Reshaping a helical minibinder against a muconolactone isomerase domain protein

A phenylalanine on a loop, just after two aspartates, is the most distinctive residue of this site on a muconolactone isomerase domain-containing protein from Bacteroidota. Nearby lie a second loop, a strand and a largely nonpolar helix face. The binder was a three-helix protein of 84 residues. None of these designs was made or assayed, so every structure and every effect on binding is a prediction.

Target sequence: MKRIHINITTNLTSVPNLDEMVAKEFARGKELADQGIEEILFTKDDFTGAILIFKGVDLEKAKELIATFPLFPYFTNVEYQEVTKHS

Starting binder: SYIKSAERRFKQLAKLVREAIDNGDPDQYEYVIGQLESFISDVEELIEEAKRGGGSEEDLESLRSYRSRMYAAKFLLRFRAANQ

Computed backbone of the complex, before any changes:
């Protein structure tokens, strides 16, 4: 079962209007989860970023969708890897 | 030694963030957010003092890293609170 592993590094120091941005980011993530695309979200315990697992999309679509996140301008690095789920 | 003190506060706050998330208690989220805001404010003052006093680039980088990671921790708690 094909998945996209997405490793995000962030710097959120300069995010304007934090409460509004949190609401927008949550709403976007929920839209993708409801569509069955965002399967898993991890936050890194050192608070440097997040890891997402996308389902049902190819690499090109995953990059397109990541660019739609309100916090995308504050992603300092994004690494994508096609992966196969065996269980 | 202000770097070591900042490191200790960061570690203590990181533990509080994890505990608040594990408990799922909105009152704990607000308490920890207040502590994060206080820490961020203090670190911002230390950064400005280091710039004025010619603090080392190593110290400045450490302080900026703690600040950035604590903003991310605050975002995480607000995100969790909105998700209930």
């Amino acid at each position: 079962m094909k998945r996209i592993h997405i490793n995000i590094t962030t710097n959120l120091t300069s995010v304007p209007n934090l409460d509004e941005m949190v609401a927008k980011e949550f709403a976007r993530g929920k839209e993708l989860a409801d569509q069955g695309i965002e399967e898993i979200l991890f936050t890194k315990d050192d608070f440097t970023g997040a890891i997402l697992i996308f389902k049902g999309v190819d690499l090109e679509k995953a990059k397109e969708l990541i660019a739609t996140f309100p916090l995308f301008p504050y992603f300092t690095n994004v690494e994508y890897q096609e992966v196969t789920k065996h269980s | 030694s202000y770097i070591k003190s900042a490191e200790r506060r960061f570690k203590q706050l990181a533990k509080l963030v994890r505990e608040a998330i594990d408990n799922g208690d909105p009152d704990q989220y607000e308490y920890v957010i207040g502590q994060l805001e206080s820490f961020i404010s203090d670190v911002e003052e230390l950064i400005e003092e280091a710039k004025r006093g010619g603090g080392s680039e190593e110290d400045l980088e450490s302080l900026r890293s703690y600040r950035s990671r604590m903003y991310a921790a605050k975002f995480l708690l607000r995100f969790r609170a909105a998700n209930q």

At the start, the target's loop phenylalanine, Phe47, was surrounded by binder Val17 from the first helix and Arg69, Met70, Ala72 and Ala73 from the third. Binder Arg69 also hydrogen-bonded to the backbone of target Asp46. The rest of the third helix met target Leu12 and Thr13 in the other loop, Thr43 in the strand, and Leu18, Asp19, Val22 and Phe26 in the helix. Each variant was compared with its parent, the best design up to that point.

The first variant combined A14S, Y71W, K74Y and F79Y, and it ranked lower. Binder Tyr71 had rested on target Leu12 and Thr13, whereas tryptophan lay against target Leu18, the residue that binder Lys74 had covered. Tyrosine at 74 only grazed target Asp19, while positions 14 and 79 kept their partners. Leaving the loop may have been costly, but four edits shared the result.

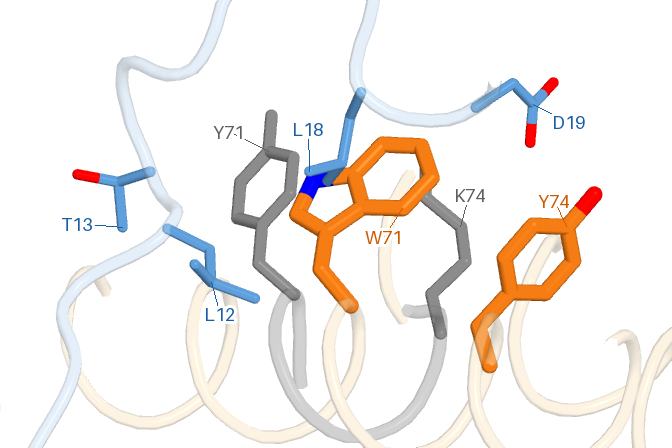
Binder edits Y71W and K74Y near target Leu12, Thr13, Leu18 and Asp19, with old side chains gray, new ones orange and target residues blue. Here and below, any dashes link polar atoms that lie close in one sampled model; a bond that most other predictions lack is treated as absent in the text.

Y71A, L76A, F79T and N83S together came out behind in the prediction. All four shortened side chains on the third helix. Binder positions 79 and 83 both let go of target Phe26, with the new threonine touching target Leu41 instead. Binder Phe75 shifted from target Leu18 toward Phe26 and Thr43, perhaps filling some of the vacated space.

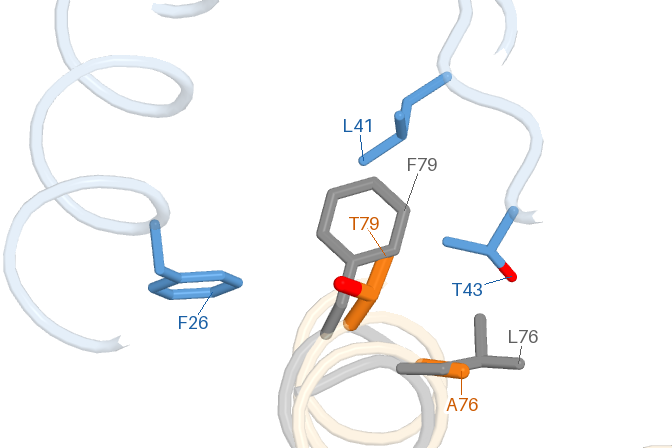
F79T and L76A by target Phe26, Leu41 and Thr43, with the old binder laid onto the new pose.

F79V alone was predicted to impair binding severely. The binder's phenylalanine had packed against target Phe26, and valine found no lasting partner; binder Phe75 also lost target Leu18. This suggested that position 79 needed the reach and broad face of a ring. The contacts did not settle why the previous variant, with threonine here, had suffered less.

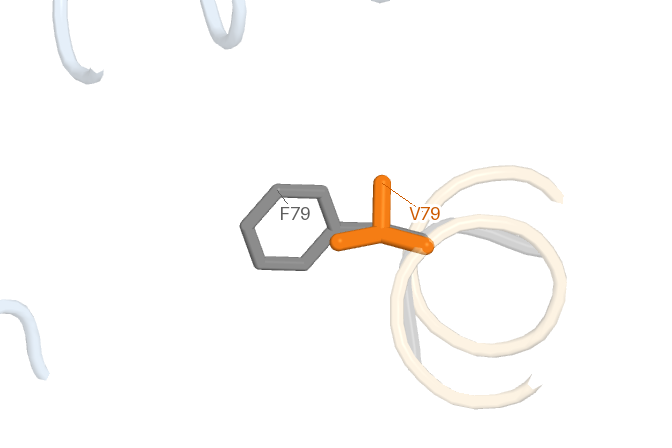
F79V, with the old binder laid onto the new pose and no target residue near enough to draw.

A14N, on the first helix, was computed to be unfavorable. Alanine had only brushed target Phe47, while asparagine packed against it, and binder Arg18 gained a salt bridge to target Asp45. These apparent gains did not explain the outcome. Added contacts can carry hidden costs, such as stripping water from polar groups.

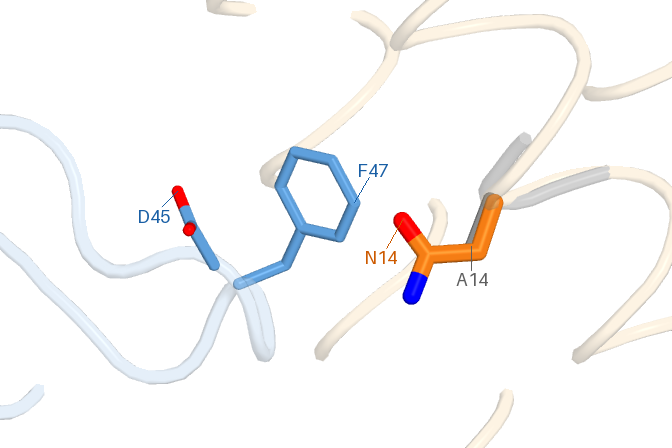
A14N beside target Asp45 and Phe47.

A14N returned alongside R18L and A72V, and this variant ranked higher, becoming the parent. Binder Asn14 now hydrogen-bonded to the backbone of target Asp45 as well as touching Phe47. The binder's new Leu18 leaned on Asp45, where arginine had made no steady contact, and Val72 kept alanine's contact with Phe47. The third helix also resettled, with binder Arg64 meeting target Thr13 and Ser68 meeting Leu12. Since asparagine alone had fallen behind, the gain apparently depended on one or both of its companions.

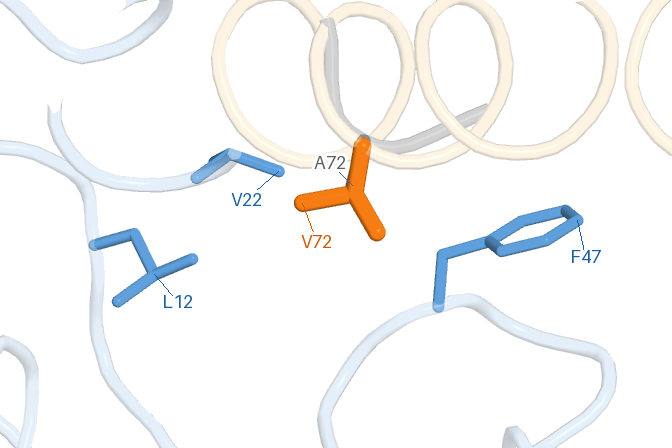
A72V among target Leu12, Val22 and Phe47, with the old binder laid onto the new pose.

With S65A, F75L and L76V, the next variant came out far behind in the prediction. Binder Phe75 had spanned target Val22, Ala23 and Phe26, but leucine reached only Val22. Binder Leu76 had linked target Phe26, Thr43 and Phe47, but valine kept only Thr43. Position 65 lost a faint touch on target Thr13. Reduced coverage of the nonpolar surface was the likeliest cause.

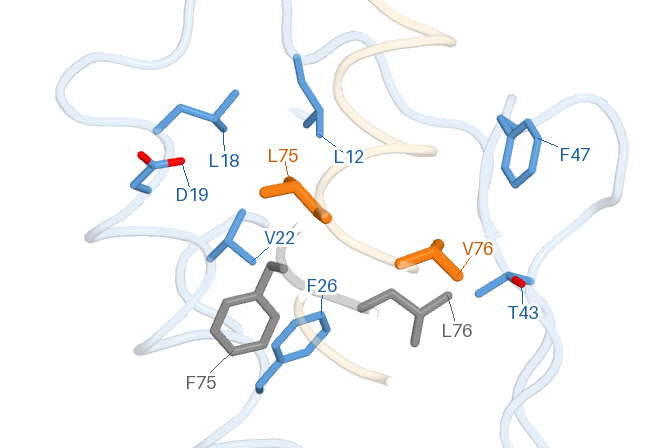
F75L and L76V facing target residues that include Val22, Phe26, Thr43 and Phe47.

F10L, Y71Q and A73V were computed to be strongly unfavorable as a set. Binder position 10 lost its slight contact with target Asp46, and glutamine at 71 held target Leu18 but not Asp19. Valine at 73 still met target Phe47, yet binder Leu76 came off target Thr43. A branched side chain may have crowded the loop, though no edit was isolated.

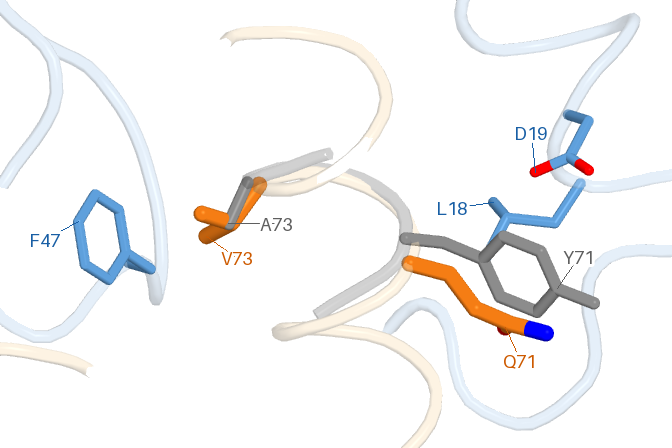
Y71Q and A73V near target Leu18, Asp19 and Phe47.

A73Y by itself ranked far lower. The binder's alanine had sat directly against target Phe47, whereas tyrosine made no steady contact and the binder docked differently. The small methyl group probably allowed a close approach that a large ring blocked.

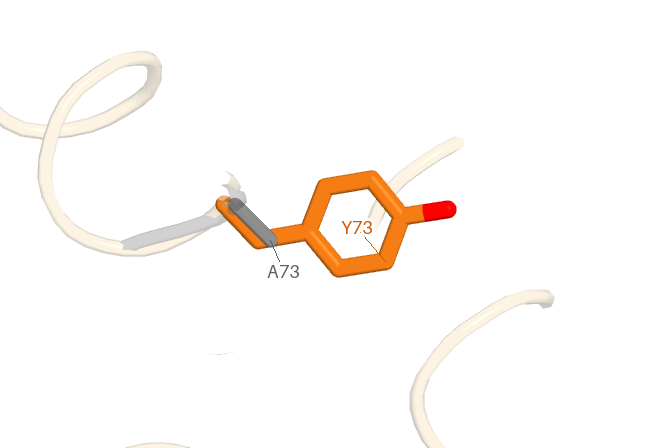
A73Y, with the old binder laid onto the new pose and no target residue within drawing range.

L60I left the prediction essentially unchanged, and the parent was retained. Neither side chain at this third-helix position held the target. Neighboring binder Glu61 picked up a hydrogen bond to target Thr13, with no evident benefit.

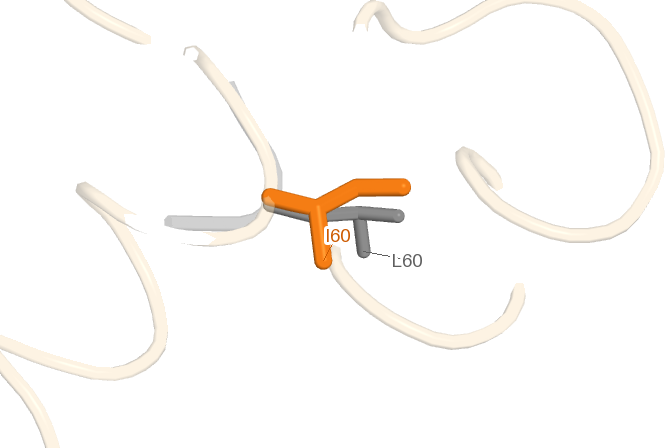
L60I, with no target residue close enough to show.

S68L was predicted to impair binding greatly. The binder's serine had fitted against target Leu12, and with leucine no reliable docking emerged. A greasy side chain might seem a natural partner for a target leucine, but there was probably too little room.

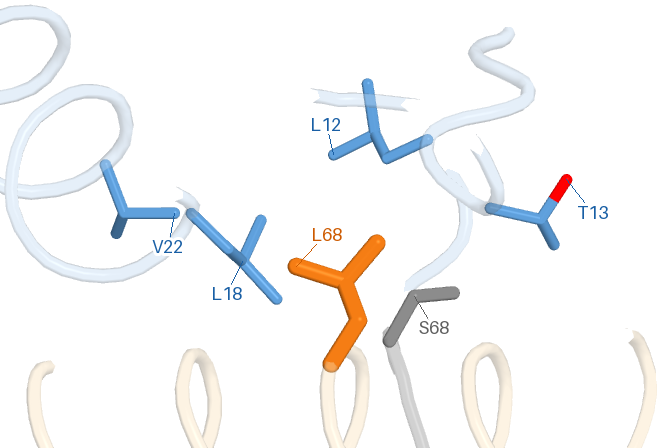
S68L near target Leu12, Thr13, Leu18 and Val22.

A variant carrying V17Q, S68I, R69H and K74S also ranked far lower. Binder positions 17 and 69 both lost target Phe47, and histidine did not reproduce arginine's hydrogen bond to the target Asp46 backbone. Serine at 74 touched nothing steadily. The binder had moved, bringing its Ile68 to target Phe26 and Lys30. Either bulk at 68 or a weaker hold on the loop could have driven the shift.

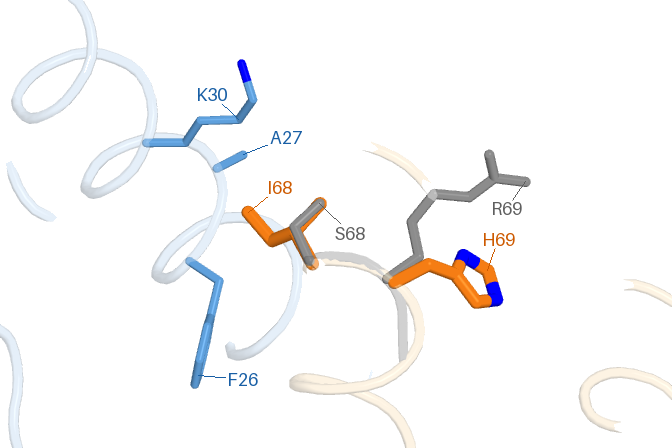
S68I and R69H with target Phe26, Ala27 and Lys30, the old binder laid onto the new pose.

N14F, R64T, R69I and M70I together were computed to be highly unfavorable. The binder took another orientation in which none of the four held the target. Lost were both hydrogen bonds to the backbone of target Asp45 and Asp46, packing on Phe47 and the contact with Thr13. Phenylalanine and isoleucine side chains cannot donate hydrogen bonds, which plausibly contributed.

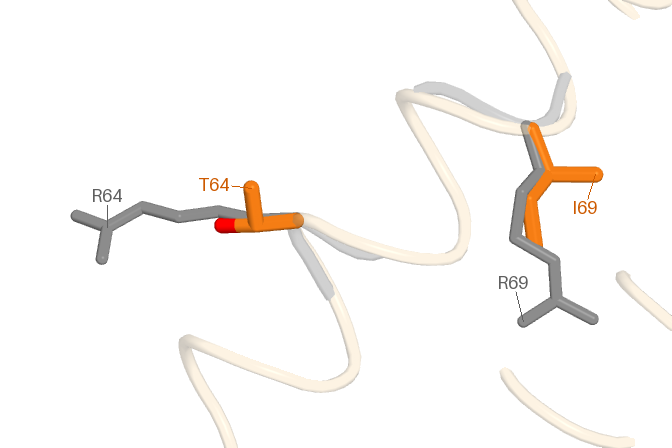
R69I and R64T, with the old binder laid onto the new pose and no target residue near enough to appear.

The single edit M70E came out far behind in the prediction. Binder Met70 had lain against target Phe47, and the glutamate variant could not be placed with confidence. A carboxylate likely suited neither the nonpolar ring nor the two target aspartates preceding it.

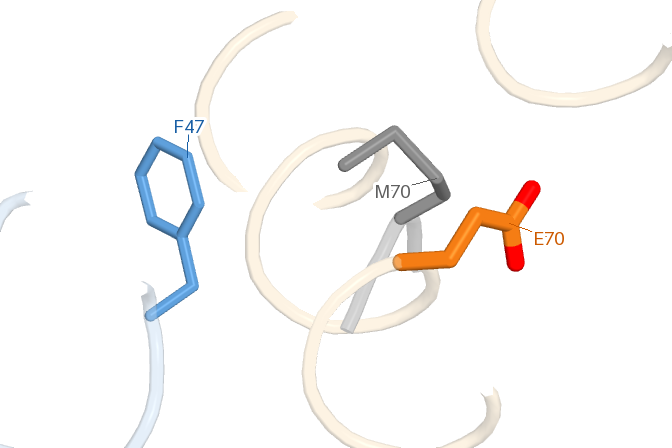
M70E next to target Phe47.

K74R was predicted to improve binding and was carried forward. The binder's lysine had only skimmed target Asp19, while arginine formed a salt bridge with it. As the charge was unchanged, the gain probably came from arginine's reach and its broad, hydrogen-bonding guanidinium group.

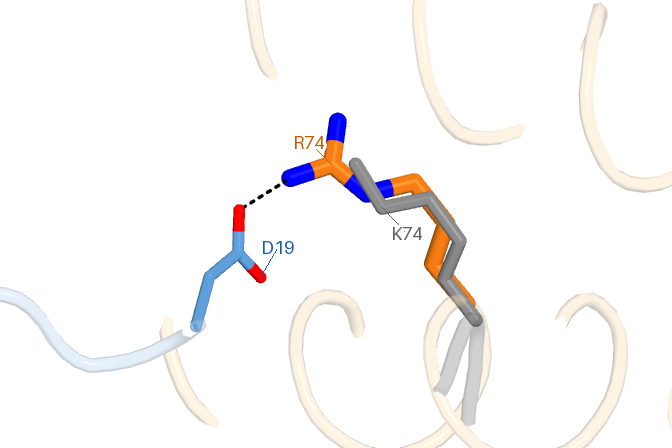
K74R beside target Asp19.

F75R on this new parent ranked lower. Arginine kept phenylalanine's contacts with target Val22, Ala23 and Phe26 and added a salt bridge to Asp19. Binder Phe79 gained target Phe26, but binder Leu76 lost target Phe47. That loss may have outweighed the new charge pair, although the contacts gave no clear answer.

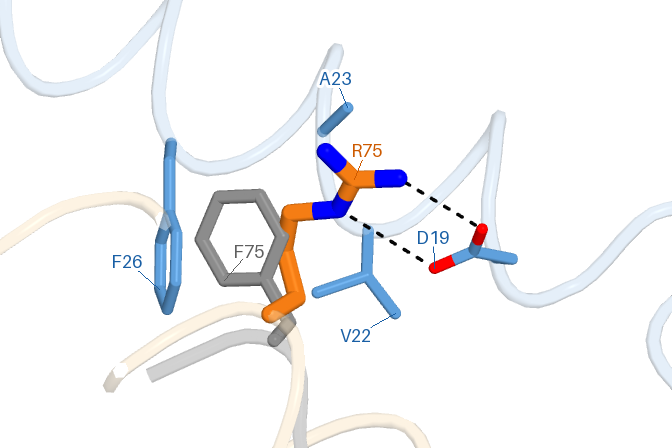
F75R along target Asp19, Val22, Ala23 and Phe26.

F75R combined with S38G, A50L and Y71V was computed to be favorable, and all four edits entered the parent. Binder Arg75 made the same contacts as before, but this time Leu76 stayed on target Phe47, and binder Leu18 joined it there. Valine at 71 touched target Leu18 and Asp19, where tyrosine had lately touched only Leu18. Positions 38 and 50, on the second helix, stayed out of the interface. The smaller residue at 71 may have helped arginine settle, but indirect effects from the second helix could not be excluded.

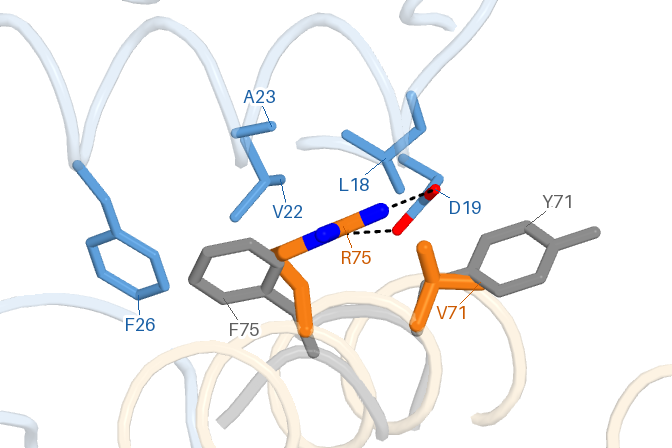
F75R and Y71V against target Leu18, Asp19, Val22, Ala23 and Phe26.

N14Q, L18R, M70L and F79W ranked about level with the parent and were not kept. Binder Gln14 preserved the hydrogen bond to the target Asp45 backbone, Arg18 paired with that residue's charge, and Trp79 covered target Phe26 and Leu41. However, binder positions 14, 18, 70 and 76 all left target Phe47, while Phe10 and Val72 moved onto it. Gains and losses seemed to cancel.

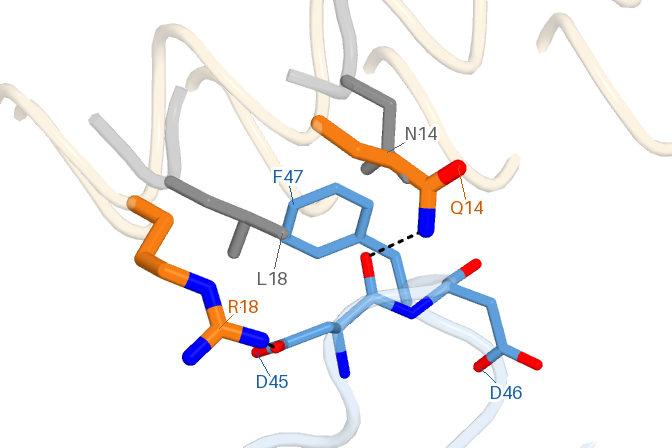
N14Q and L18R by target Asp45, Asp46 and Phe47.

F10T, V71S, R74M and L76V were predicted to impair binding sharply. Binder positions 71 and 74 both lost target Asp19, though the arginine had been only lightly engaged in this parent. Position 10 lost its glancing contact with target Asp46, valine at 76 no longer reached target Thr43, and binder Met70 slipped off Phe47. Both variants containing L76V thus fell far behind, though always with other edits present.

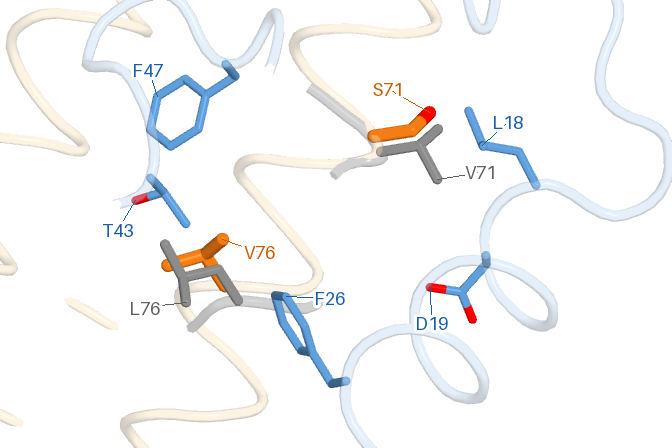
L76V and V71S near target Leu18, Asp19, Phe26, Thr43 and Phe47.

R64H, V72A, A73P and R74I came out far behind in the prediction, with no dependable binding arrangement. In the parent, binder Arg64 had rested on target Thr13 and Ala73 on Phe47, while Val72 and Arg74 made only light contacts. Proline was the obvious suspect, since it breaks a helix's backbone hydrogen bonding, but it was not tried alone.

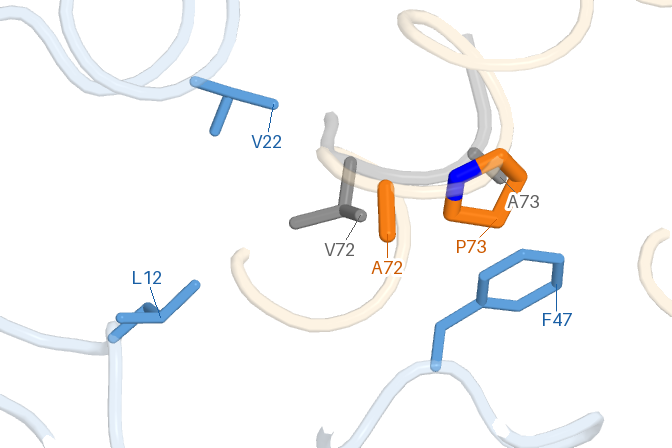
V72A and A73P near target Leu12, Val22 and Phe47, with the variant laid onto the earlier design's pose.

The best design overall therefore carried A14N, R18L, S38G, A50L, Y71V, A72V, K74R and F75R. It ranked far higher than the starting binder, and its interface was predicted with confidence.

Final binder: SYIKSAERRFKQLNKLVLEAIDNGDPDQYEYVIGQLEGFISDVEELIEELKRGGGSEEDLESLRSYRSRMVVARRLLRFRAANQ

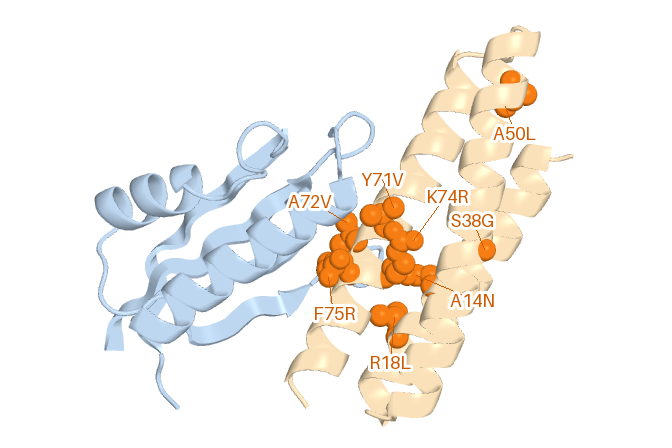
The whole final complex, with the target pale blue, the binder pale orange and side chains that differ from the start as orange spheres.

The predictions favored a close, mostly nonpolar enclosure of target Phe47, built from binder Val17, Leu18, Met70, a small Ala73 and Leu76, which also reached target Thr43 and Phe26. Hydrogen-bond donors at binder 14 and 69 held that loop's backbone. At the other loop, a small Ser68 suited target Leu12, with Arg64 resting on Thr13. On the target helix, the predictions favored an aromatic residue at binder 79 for Phe26 and arginine at 74 near Asp19. Arginine at 75, like asparagine at 14, came out ahead only in combination with other edits.

The clearest things to avoid were bulk at binder 68 or 73, a negative charge at 70 and a short side chain at 79. Shortening Leu76, replacing Arg69 and putting proline in the third helix also looked unfavorable, though that evidence came only from grouped edits.